Nanobody variants against a PadR protein

The target is the transcription regulator PadR N-terminal domain-containing protein from Bacilli.

Target sequence: MTGKIDSQLLKGVLTGCILQLLTQEELYGYTLSERLADNGFSEISNGTIYPLLLSMEKKGWITGQMRESESGPKRKYYSVTPDGQAELLHFKNQWQLLKQNVNQVMRGAEDE

Starting nanobody, numbered sequentially along the chain: EVQLVESGGGLVQAGGSLRLSCVASGIDIDDNVMAWYRQPPGNERDWVATILNELTLYADSVKGRFTVSRDNAKNTLYLQMNSLEPEDTATYYCWDRKEKIWGQGTLVTVSS

All structures and effects on binding here are computed estimates, not measurements.

1. In the binder's CDR2, Leu55 rests against the target's Leu89 and Asn93. Is changing leucine 55 to asparagine a downgrade from the starting design, our first reference? Prediction: No, essentially a lateral move. Asn55 gives up Leu89 but hydrogen-bonds to Asn93, perhaps an even trade. The reference stays.

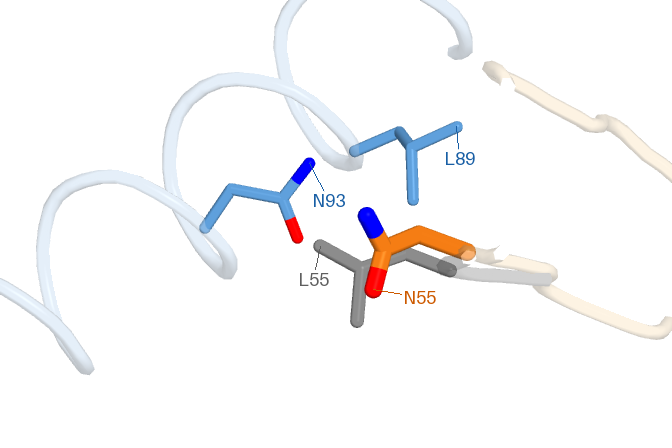
Leucine 55 to asparagine near Leu89 and Asn93, with the old side chain gray, the new one orange and target residues blue. The close-ups each come from a single predicted structure, whose polar contacts are dashed; the text goes by what most predictions agree on, which may be fewer bonds.

2. Leu52, also in CDR2, touches the target's Leu89. Would changing leucine 52 to valine make the binder better? Prediction: Probably not; it looks worse. Valine still reaches Leu89, but the binder's Trp95 loses the target's Asp83. The shorter side chain may seat the binder differently, and leucine is kept.

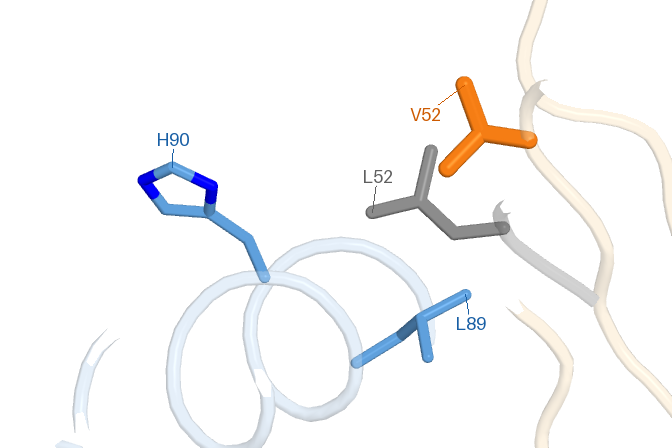
Leucine 52 to valine, with the target's Leu89 and His90.

3. CDR2's Leu57 contacts the target's Leu88, Leu89 and Lys92, while CDR3's Arg97 forms salt bridges with its Asp83 and Glu87 and touches its Ala86. Does changing leucine 57 to valine and arginine 97 to tyrosine compromise recognition? Prediction: Yes, severely. No reliable binding arrangement emerges, and both changes are dropped. Tyrosine cannot replace the positive charge, though the shorter valine could also be responsible.

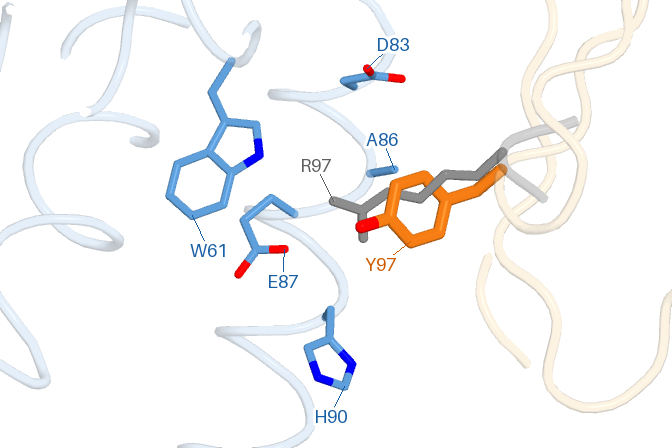
Arginine 97 to tyrosine, with target residues including Asp83, Ala86 and Glu87.

4. CDR3's Lys100 makes a salt bridge with the target's Asp83. Is it correct that changing lysine 100 to histidine outperforms the reference? Prediction: Incorrect; performance is on par. Histidine hydrogen-bonds to the same aspartate, which may compensate for the lost bridge. Lysine stays.

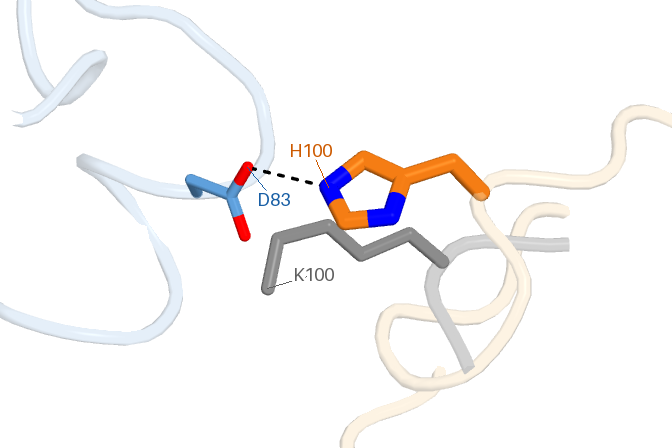
Lysine 100 to histidine beside the target's Asp83.

5. Say we change leucine 55 to glutamate, where the binder meets the target's Leu89 and Asn93. Gain, loss, or no real change? Prediction: No real change. Glutamate keeps both contacts, although the binder's Thr50 loses the target's Leu89 and its Trp95 loses Asp83 and Ala86. Position 55 seems exposed enough to tolerate a charge. The reference stands.

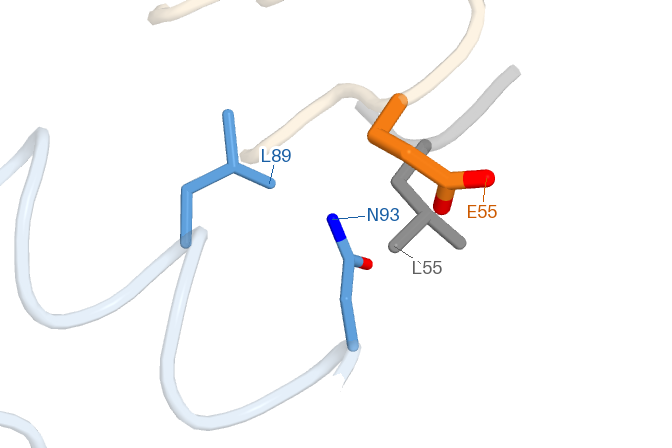
Leucine 55 to glutamate, with the target's Leu89 and Asn93.

6. In CDR2, Thr50 lies against the target's Leu89, which Ile51 only grazes. In which direction does changing threonine 50 to tryptophan and isoleucine 51 to valine push binding? Prediction: Sharply downward. The binder finds no convincing placement, and the pair is discarded. Tryptophan may be too bulky here, but neither change is tested alone.

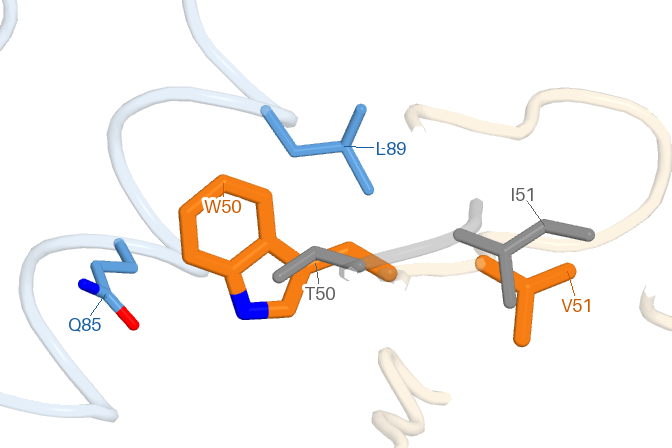
Threonine 50 to tryptophan and isoleucine 51 to valine, with the target's Gln85 and Leu89.

7. CDR1's Val33 touches the target's Ala86, and the binder's Arg97 pairs with the target's Asp83 and Glu87. Should changing valine 33 to isoleucine and arginine 97 to aspartate be considered a downgrade? Prediction: Yes, a large one. The complex cannot be modelled with confidence, and neither change is kept. Aspartate would face two like charges, so repulsion is plausible, though isoleucine may contribute.

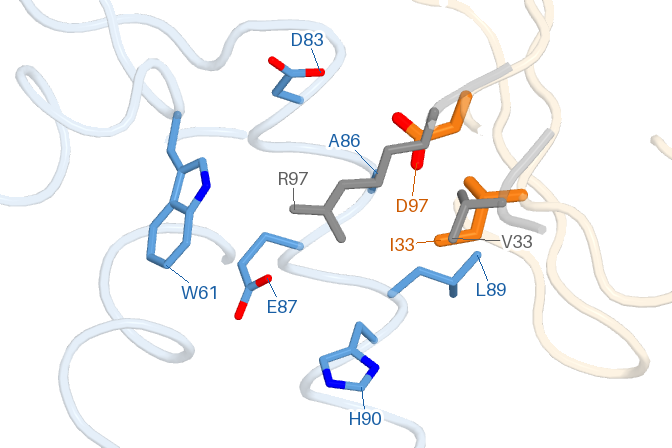
Arginine 97 to aspartate and valine 33 to isoleucine, with target residues including Asp83, Ala86 and Glu87.

8. The binder's Val33 meets the target's Ala86, and its Leu55 meets Leu89 and Asn93. Would changing valine 33 to isoleucine and leucine 55 to phenylalanine improve it? Prediction: Probably not; it looks worse. Either larger side chain might crowd the target, but with the placement uncertain, no contacts explain the loss. The reference stays.

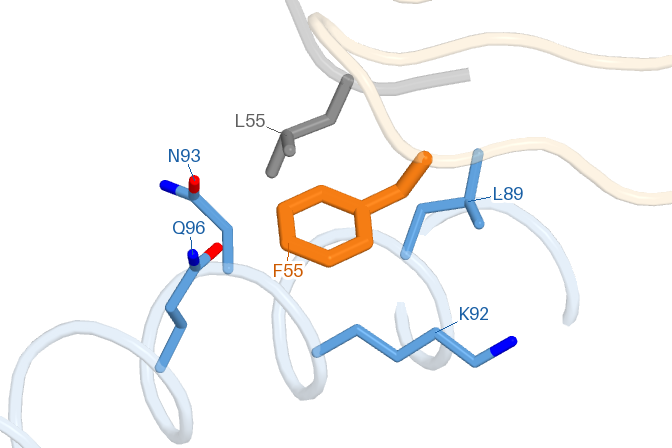
Leucine 55 to phenylalanine, with the target's Leu89, Lys92, Asn93 and Gln96.

9. At the same two positions, facing the target's Ala86, Leu89 and Asn93, does changing valine 33 to asparagine and leucine 55 to methionine compromise recognition? Prediction: No, recognition improves. Asn33 hydrogen-bonds to the backbone of Ala86, Met55 adds the target's Lys92 to leucine's contacts, and the binder's Leu52 gains the target's His90. The polar anchor, methionine's flexible reach, or both may help. This variant becomes the reference.

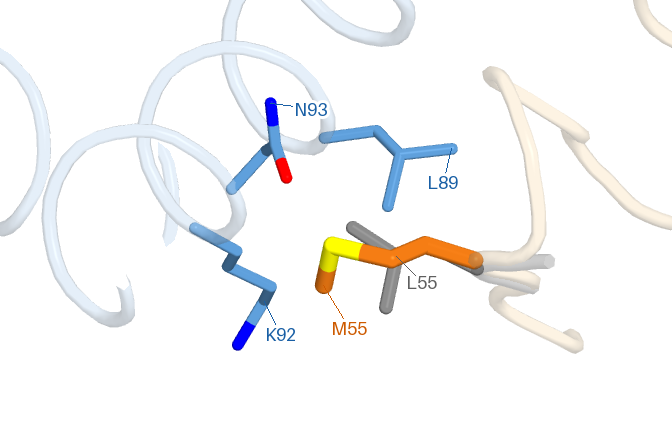
Leucine 55 to methionine, with the target's Leu89, Lys92 and Asn93.

10. The binder's Leu57 now touches the target's Leu88 and Lys92. Is it correct that changing leucine 57 to methionine outperforms the reference? Prediction: Correct. Met57 holds both contacts and also reaches the target's Leu89, suggesting that an unbranched nonpolar chain fits this leucine patch better. It joins the reference.

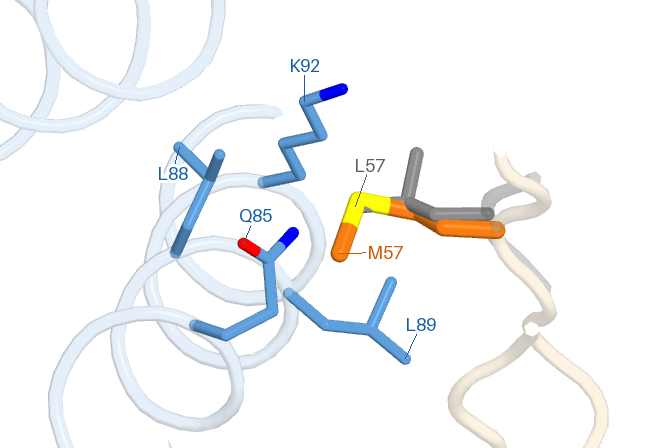
Leucine 57 to methionine, with the target's Gln85, Leu88, Leu89 and Lys92.

11. The binder's Leu52 sits against the target's Leu89 and His90, and its Arg97 bridges Asp83 and Glu87. Say we change leucine 52 to tyrosine and arginine 97 to aspartate. Gain, loss, or no real change? Prediction: A heavy loss. No dependable complex forms in the model, and both changes are dropped. Charge reversal is again a likely cause, though tyrosine's bulk cannot be excluded.

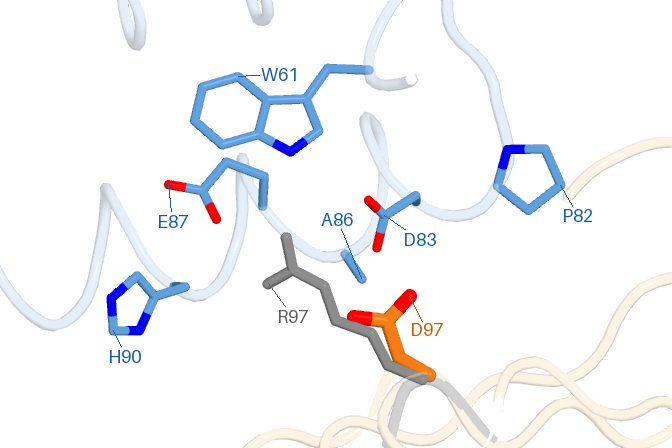
Arginine 97 to aspartate, laid onto the earlier design's pose, with target residues including Asp83 and Glu87.

12. In CDR2, Thr50 contacts the target's Leu89, while Glu54 has no consistent partner. Which way does changing threonine 50 to serine and glutamate 54 to threonine push binding? Prediction: Upward. Ser50 only brushes the target's Gln85 and Leu89, and Thr54 makes no lasting contact, so the contacts do not explain the gain. Both changes enter the reference.

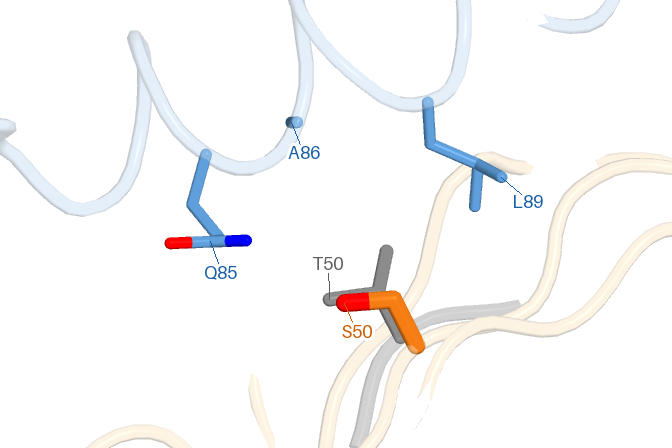
Threonine 50 to serine, with the target's Gln85, Ala86 and Leu89.

13. CDR1's Asp28 and Asp31 have no stable contact with the target. Is changing aspartate 28 to threonine and aspartate 31 to glycine a downgrade? Prediction: No, a sideways move. The replacements also stay clear of the target, which probably explains the indifference. Both aspartates remain.

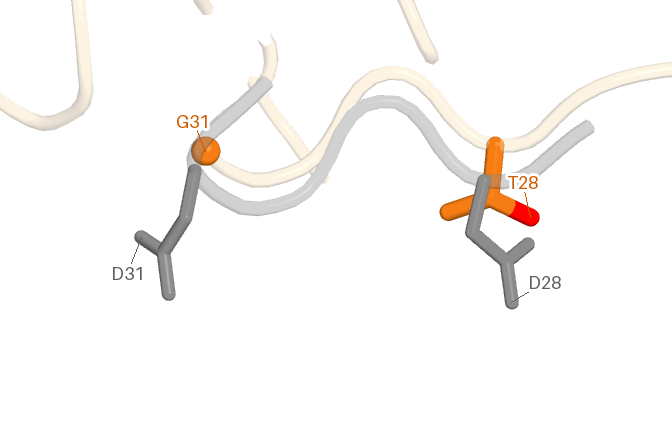
Aspartate 28 to threonine and aspartate 31 to glycine, with no target residue close enough to draw.

14. The binder's Asn33 hydrogen-bonds to the target's Ala86 backbone, and its Ser50 skims Gln85 and Leu89. Would changing asparagine 33 to proline and serine 50 to threonine make the binder better? Prediction: Probably not; it looks worse. Pro33 touches Ala86 but cannot donate a hydrogen bond, while Thr50 again presses on Leu89. The missing bond or the restored methyl group could be responsible. The reference holds.

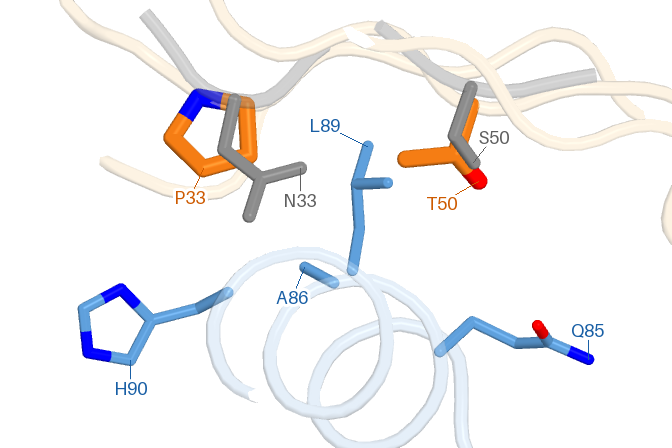
Asparagine 33 to proline and serine 50 to threonine, with the target's Gln85, Ala86, Leu89 and His90.

15. The binder's Asp28 lies away from the interface. Does changing aspartate 28 to threonine alone compromise recognition? Prediction: No, recognition is unaffected. Threonine likewise finds no steady partner, so the position seems to matter little. The change is not adopted.

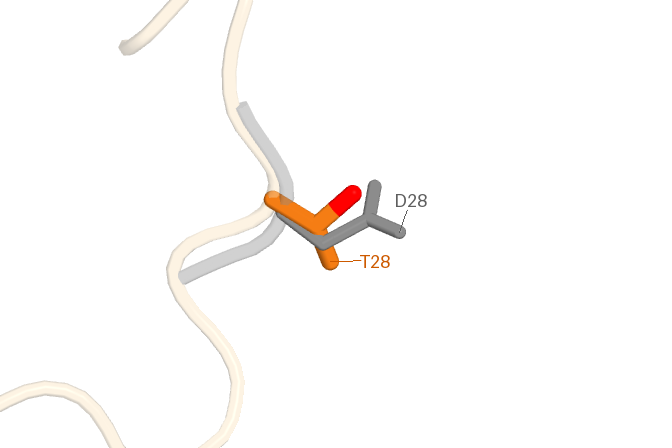
Aspartate 28 to threonine, with no target residue near enough to show.

16. The binder's Met57 covers the target's Leu88, Leu89 and Lys92, and its Lys100 pairs with Asp83. Is it correct that changing methionine 57 to tryptophan and lysine 100 to tyrosine outperforms the reference? Prediction: Incorrect; it falls far short. The binder has no trustworthy placement, and both changes are dropped. Either ring might fit poorly; lost charge alone is a weak explanation, since histidine was tolerated at 100.

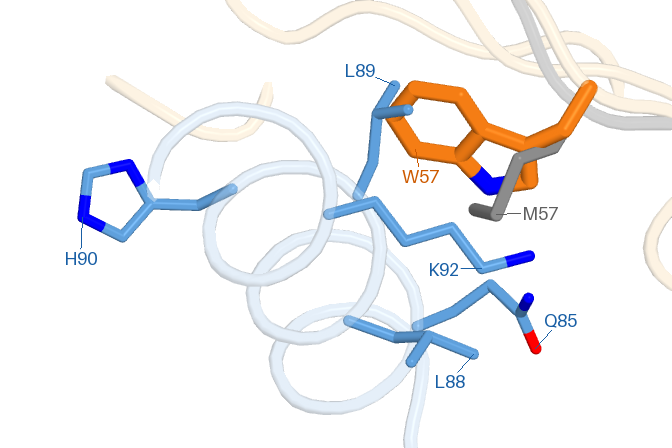
Methionine 57 to tryptophan, laid onto the earlier design's pose, with target residues including Leu88, Leu89 and Lys92.

The best design is variant 12, carrying Asn33, Ser50, Thr54, Met55 and Met57. It is predicted to bind far better than the start, with moderate confidence in the interface.

Final sequence: EVQLVESGGGLVQAGGSLRLSCVASGIDIDDNNMAWYRQPPGNERDWVASILNTMTMYADSVKGRFTVSRDNAKNTLYLQMNSLEPEDTATYYCWDRKEKIWGQGTLVTVSS

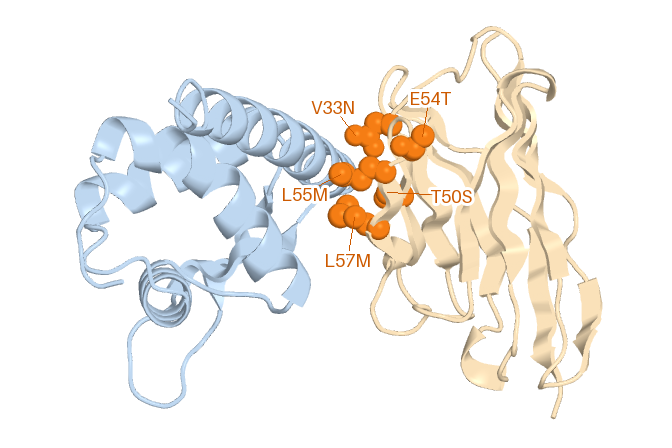
The final complex, with the target pale blue, the binder pale orange and the side chains that differ from the start as orange spheres.

The predictions favor a binder that meets the target's helical stretch from Pro82 to Gln96 with charge at one end and nonpolar packing at the other. The target's Asp83 and Glu87 suit the binder's Arg97, with lysine or histidine at binder position 100. Nearby, the binder's Tyr37, Trp95 and Trp102 surround the target's Pro82, and its Trp47 meets Gln85. Around the target's Leu88, Leu89 and Lys92, the models favor leucine at binder position 52 and methionine at 57. Position 55 tolerates polar residues, though the best design uses methionine. That design also has Asn33, bonding to the target's Ala86 backbone, and a small serine at 50, but all three arrived in paired changes.

The predictions argue against shortening the binder's Leu52 to valine. They also caution against replacing its Arg97, putting isoleucine or proline at 33, or adding aromatic rings at 50, 52, 55 or 57, although each of these was tried only alongside another change.